Researcher: The target is a protein kinase domain-containing protein from leotiomyceta: MCLAERFWVISALSPEVMLKADWSYPVDIWNVGVMVWDLFEGRHLFYGNDPDGKGYSTRAHLAEVMGILGPPPLNMLQRGKRSHEFFTGDGKWKQDIEIPAGVSLELSEEMLEGTNKEMFIAFMRGMLQWRPEDRKTAKDLLQDPWLNG

The starting design is a 91-residue minibinder: MIVEIKLDGSDEDEVKTVDAKDYEEAPKQSEKHESKAPKLKDVLPELLPYRLENDITVKKMIKVIREILRGIANGMAFLFDPENGILRIFR

How does it sit?

Modeller: All structures and outcomes here are computed, not measured. The binder's first helix lays Leu40, Leu48 and Leu52 along the target around Met35, Phe40 and Gly42. Its second helix sets Met61, Ile65 and Leu69 against a hydrophobic target surface that includes Val36, Leu39, Phe123, Leu141 and Leu147. A binder strand meets target Leu3 and Phe7.

Researcher: Is the interaction likely to be reinforced by valine in place of the binder's Ala37 and leucine in place of Ala77?

Modeller: No, likely left as is. The pose shifts, but position 37 makes no lasting contact either way, and position 77 loses only a faint touch on target Arg6. The starting design remains the incumbent, our best so far.

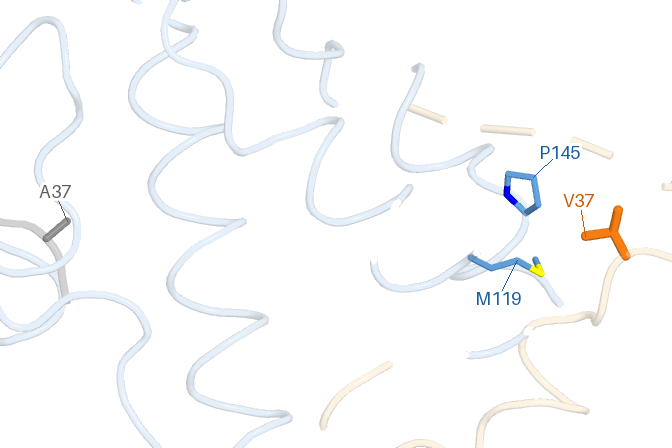
Valine (orange) in place of Ala37 (gray), with target Met119 and Pro145 (blue) and the old binder overlaid on the new pose. Only one of the repeated predictions is pictured each time, with dashes for its possible hydrogen bonds; the text goes by what most predictions agree on, which may be fewer bonds.

Researcher: What's the effect on binding of tyrosine in place of Ile65 and tryptophan in place of Leu69?

Modeller: Negative, by prediction. Ile65 rests on target Val36, Phe123 and Leu147, and Leu69 on target Phe123, Ala138, Leu141 and Leu142. The variant cannot be placed reliably. The rings may be too bulky, though neither can be blamed alone.

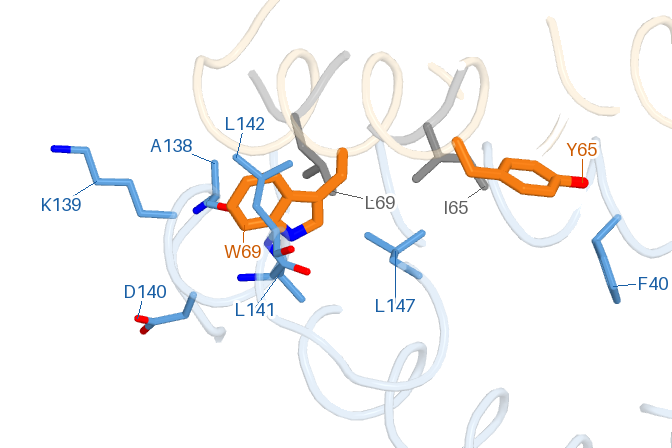
Tyrosine in place of Ile65 and tryptophan in place of Leu69, overlaid on the earlier pose, with target Phe40, Leu141, Leu142 and Leu147.

Researcher: With leucine in place of Lys41, how does the binder compare with the incumbent?

Modeller: It is predicted to bind comparably, so lysine stays. The pose moves, but neither side chain steadily engages the target.

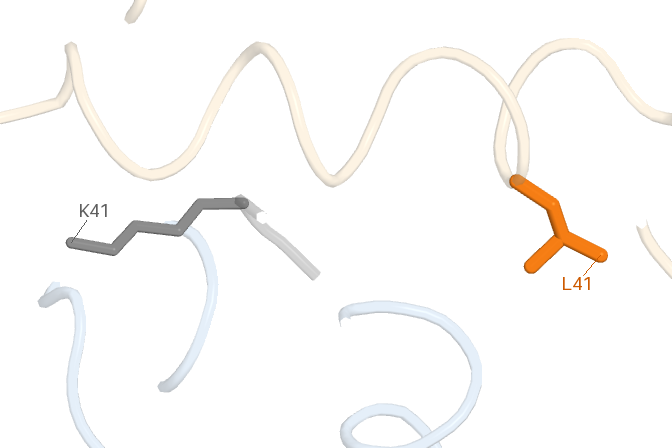
Leucine in place of Lys41, with the old binder overlaid on the new pose.

Researcher: Do alanine in place of Pro45 and aspartate in place of Ala73 weaken binding?

Modeller: No, they are predicted to strengthen it, and both carry forward. Ala45 grazes target Glu5, Trp8 and Val9, where proline has no steady contact. Asp73 rests against target Lys139, which alanine only brushes. The pose shifts, bringing Leu40, Leu44 and Leu48 onto target Asp28, Asn31 and Trp8, respectively. A more regular helix or an acid near that lysine could be responsible.

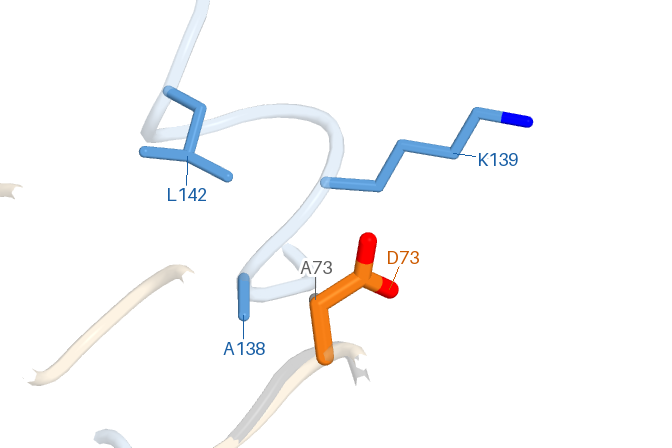
Aspartate in place of Ala73, with target Ala138, Lys139 and Leu142.

Researcher: Is the interaction likely to be reinforced by valine in place of Leu48?

Modeller: Yes, likely greatly reinforced, making this the incumbent. Both side chains meet target Trp8 and Asp38, but valine trades target His44 for the hydrophobic Met35. Glu46 and Pro49 also reach target Glu5 and Ala4. The shorter side chain probably lets the helix settle closer.

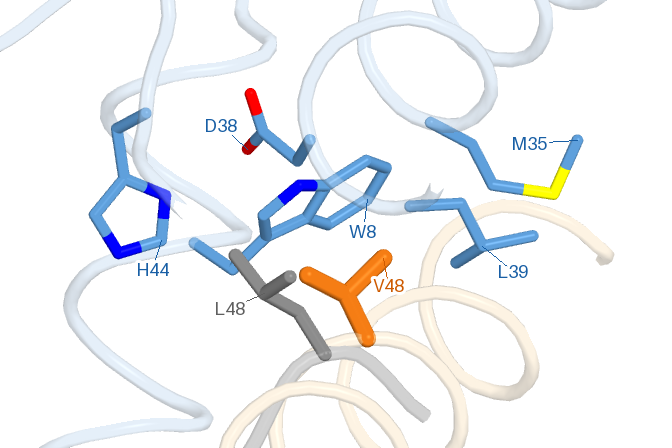
Valine in place of Leu48, with target Trp8, Met35, Asp38 and His44.

Researcher: What's the effect of arginine in place of Lys41 and lysine in place of Ile62?

Modeller: Negative for predicted binding. Lys41 by now touches target Val9, and arginine adds target Asn31. Lys62 keeps isoleucine's contact with target Trp146 and hydrogen-bonds to the target backbone there and at Gly149. However, the pose shifts, and Leu47 and Val48 lose target Leu39 and Asp38, which may outweigh those gains.

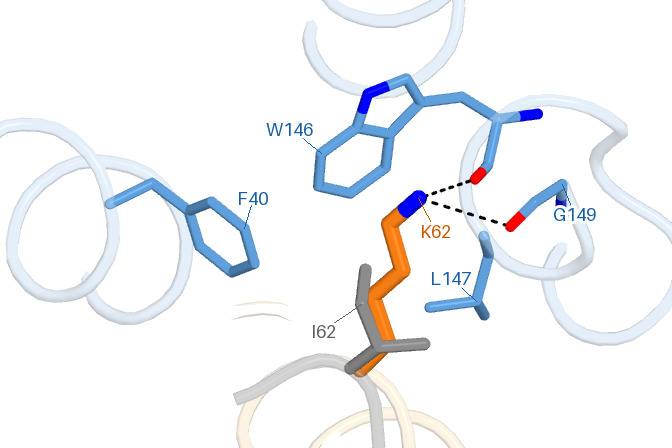
Lysine in place of Ile62, with target Phe40, Trp146, Leu147 and Gly149.

Researcher: With leucine in place of Gln29 and lysine in place of Met61, how does the binder compare?

Modeller: It is predicted to bind far worse than the incumbent. Position 29 stays off the interface. Lys61, like methionine, lies on target Leu39 and Phe40, and adds a backbone hydrogen bond, but burying a charge there is probably costly. Lys41 and Ala45 also lose target Val9 and Glu5.

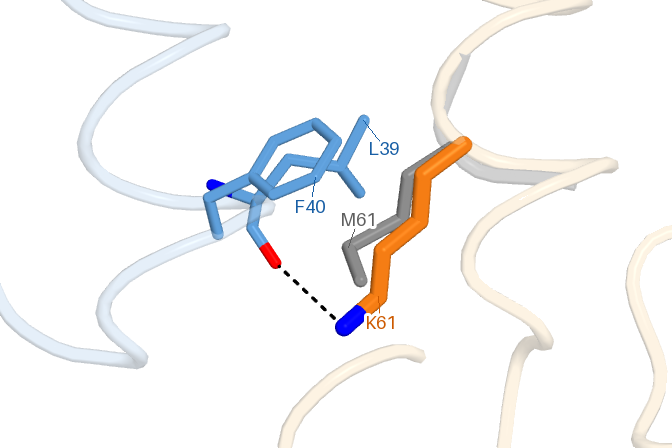
Lysine in place of Met61, with target Leu39 and Phe40.

Researcher: Do leucine in place of Ala45 and arginine in place of Leu69 weaken binding?

Modeller: Yes, severely, in the prediction. In the incumbent, Ala45 sits against target Glu5, and Leu69 against target Ala138, Leu141 and Leu142. No dependable pose emerges for the variant, so crowding at 45 and a buried charge at 69 are only plausible explanations.

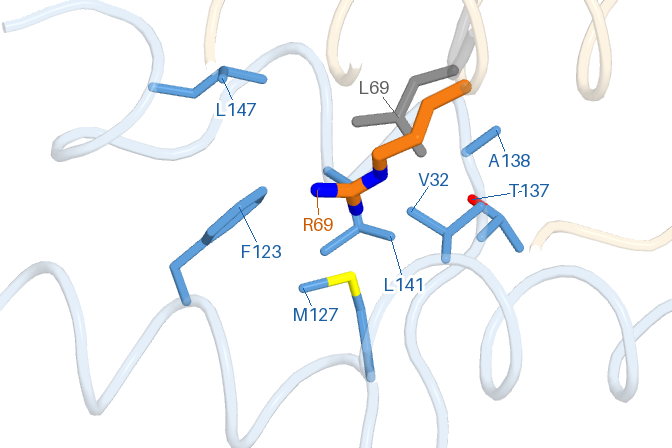
Arginine in place of Leu69, overlaid on the earlier pose, with target Phe123, Ala138, Leu141 and Leu147.

Researcher: Is the interaction likely to be reinforced by phenylalanine in place of Met61 and lysine in place of Ile65?

Modeller: No, likely badly undermined. The original pair covers target Val36, Leu39, Phe40, Phe123 and Leu147, all hydrophobic. The variant's placement is uncertain. Lysine seems ill suited to that surface, though the rigid ring may contribute too.

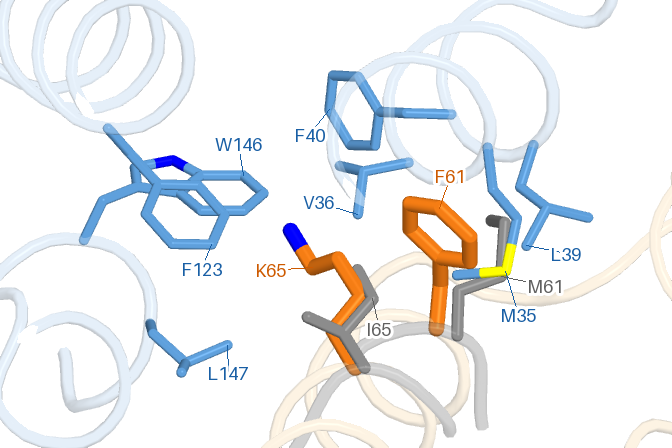
Phenylalanine in place of Met61 and lysine in place of Ile65, with target Val36, Leu39, Phe40, Phe123 and Leu147.

Researcher: What's the effect of leucine in place of Ala45 and tryptophan in place of Arg70?

Modeller: Negative, with a large predicted loss. Position 70 keeps touching target Leu142, while position 45 moves from target Glu5 to Val9. Nearby, Lys41, Glu46 and Leu47 lose their packing on target Val9, Glu5 and Leu39. Leucine may wedge the first helix away, but its effect is not isolated.

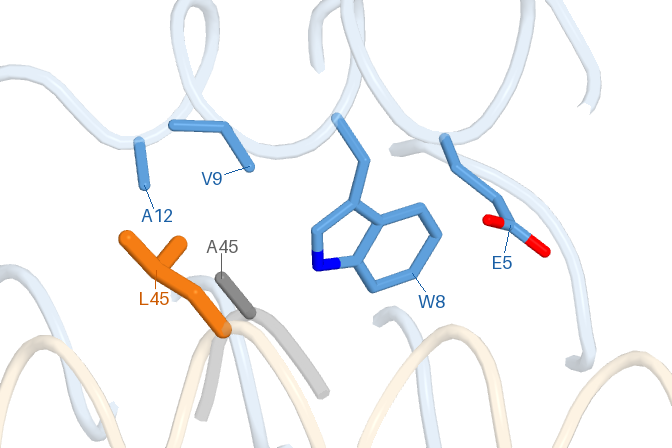
Leucine in place of Ala45, with target Glu5, Trp8, Val9 and Ala12.

Researcher: With methionine in place of Leu47, how does the binder compare?

Modeller: It is expected to bind far worse than the incumbent. Leucine sits against target Leu39, which methionine only skims. Lys41 loses target Val9, although Leu44 gains target Val32. Leucine's branched shape seems to matter beyond its hydrophobicity.

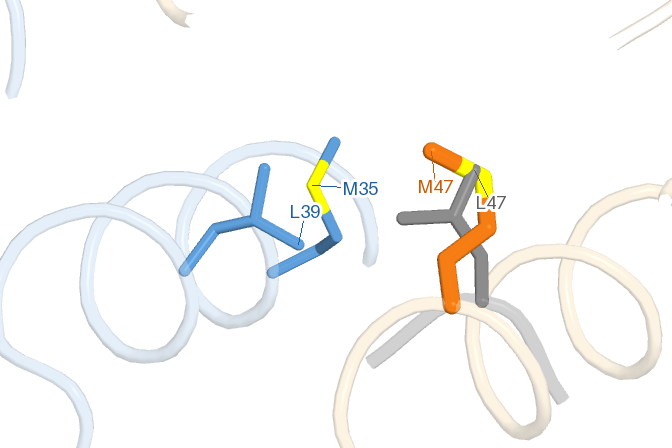
Methionine in place of Leu47, with target Met35 and Leu39.

Researcher: Do methionine in place of Asp42 and phenylalanine in place of Val48 weaken binding?

Modeller: Yes, predicted binding falls sharply. Neither residue at 42 holds a contact. Phe48 keeps target Trp8 and Asp38 but exchanges target Met35 for Gly42, Arg43 and His44, while Leu44 and Ala45 lose target Asn31 and Glu5. As with leucine, extra bulk at 48 appears to hinder close seating.

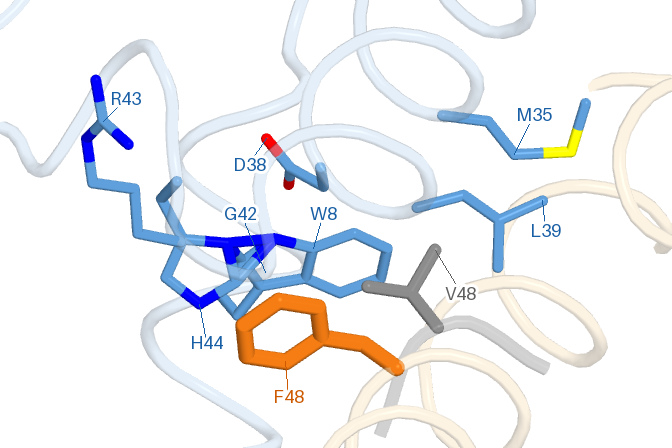
Phenylalanine in place of Val48, with target Trp8, Met35, Asp38, Gly42, Arg43 and His44.

Researcher: Is the interaction likely to be reinforced by valine in place of Leu52 and tyrosine in place of Ile72?

Modeller: No, likely heavily undermined. Position 52 still meets target Gly42. Tyr72 retains target Ala138 and adds a hydrogen bond to target Asp28, but Leu40 loses that aspartate and Leu44 loses target Asn31. The tyrosine may be displacing the first helix.

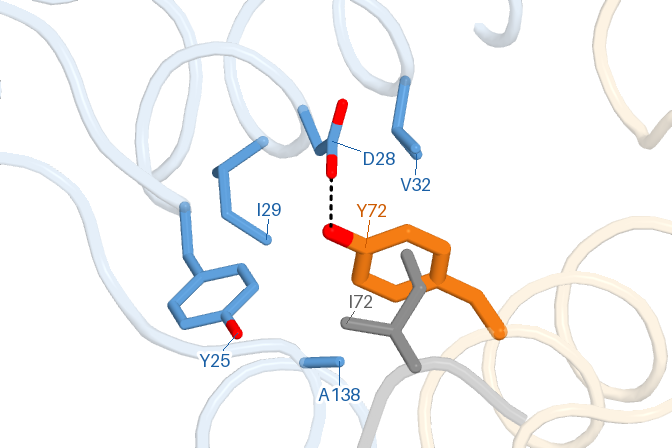
Tyrosine in place of Ile72, with target Asp28, Val32 and Ala138.

Researcher: What's the effect of tryptophan in place of Leu44?

Modeller: Negative, and strongly so, as modelled. Leucine fits among target Trp8, Asn31 and Met35. Tryptophan gives up target Asn31 and reaches target Val9 and Ala12, while Leu40 and Glu46 come away from target Asp28 and Glu5. The large ring apparently finds room at its neighbours' expense.

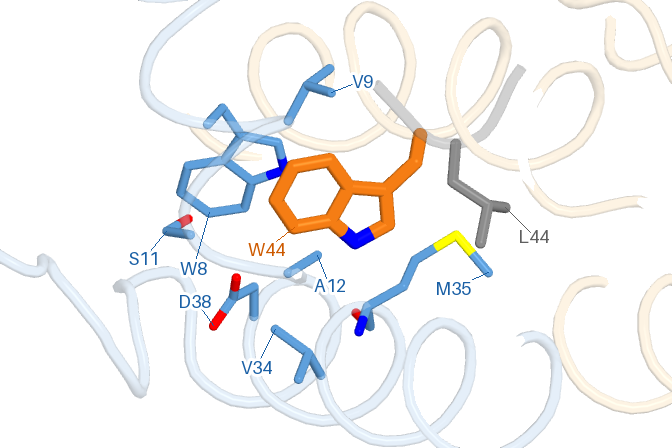
Tryptophan in place of Leu44, with target Trp8, Val9, Ala12 and Met35.

Researcher: With alanine in place of both Tyr23 and Pro49, how does the binder compare?

Modeller: It is predicted to bind better and becomes the incumbent. Position 23 has no stable contact either way, and Ala49 touches target Ala4 and Glu5 more lightly than proline does. The gains lie elsewhere: Asp42, Leu44 and Ala45 pick up target Met1, Val32 and Trp8. Removing proline may relax the helix, though the substitution at 23 could also matter.

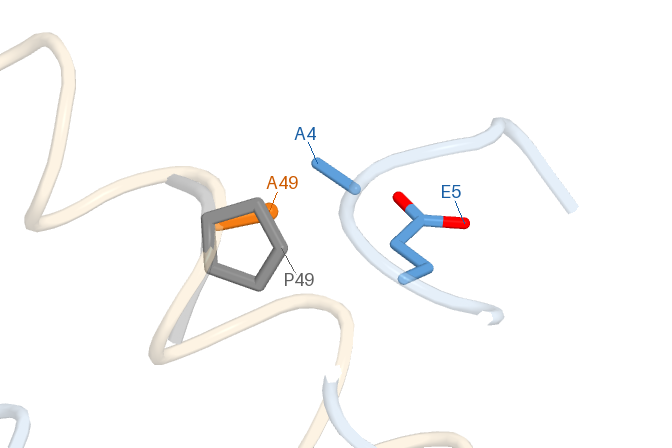
Alanine in place of Pro49, with target Ala4 and Glu5.

Researcher: Does alanine in place of Glu46 weaken binding?

Modeller: No, predicted binding looks unaffected, so glutamate stays. Alanine removes a like-charge pairing with target Glu5 but also most of the packing there, and these may cancel. Asp73 gains a salt bridge to target Lys139 without evident net benefit.

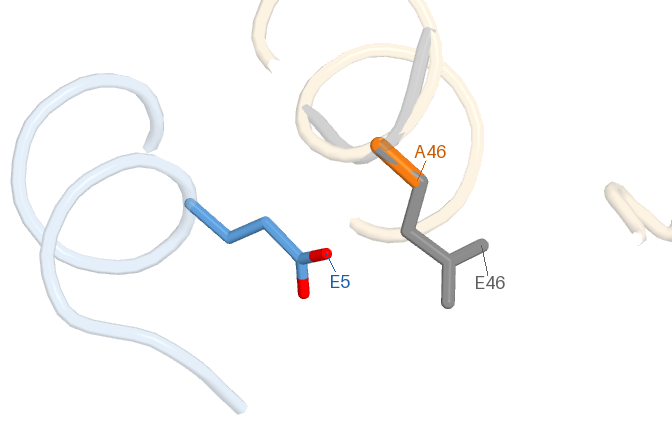
Alanine in place of Glu46, with target Glu5.

Researcher: Which design is best overall?

Modeller: The one with alanine in place of Tyr23, Pro45 and Pro49, valine in place of Leu48 and aspartate in place of Ala73. It is predicted to bind far better than the start, with a confidently modelled interface: MIVEIKLDGSDEDEVKTVDAKDAEEAPKQSEKHESKAPKLKDVLAELVAYRLENDITVKKMIKVIREILRGIDNGMAFLFDPENGILRIFR

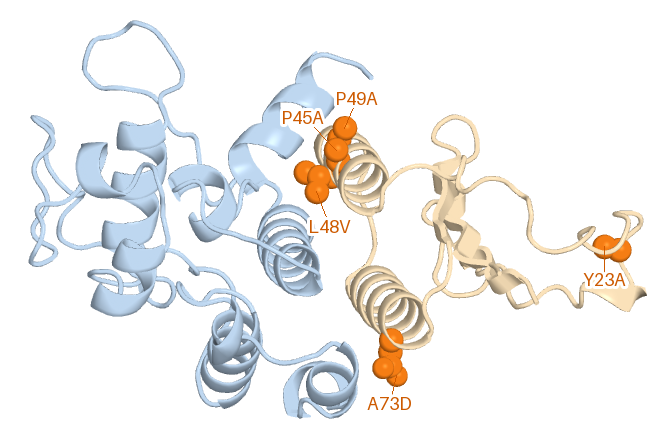
The final complex, with the target pale blue, the binder pale orange and side chains that differ from the start as orange spheres.

Researcher: What does this target want from a binder?

Modeller: The predictions favor two closely seated helices. On the first, they favor compact valine at 48 and leucine at 44 against target Trp8 and Met35, and leucine at 47 against target Leu39. Single substitutions support each of these. Alanine rather than proline at 45 and 49 is supported only by paired substitutions.

On the second helix, where all the evidence is paired, they favor keeping Met61, Ile65, Leu69 and Ile72 nonpolar and non-aromatic over the hydrophobic surface around target Phe40, Phe123, Ala138 and Leu147, with Asp73 beside target Lys139. They disfavor positive charges on that surface and extra bulk at 44, 45 or 48, and a new hydrogen bond is not expected to repay lost packing along the first helix.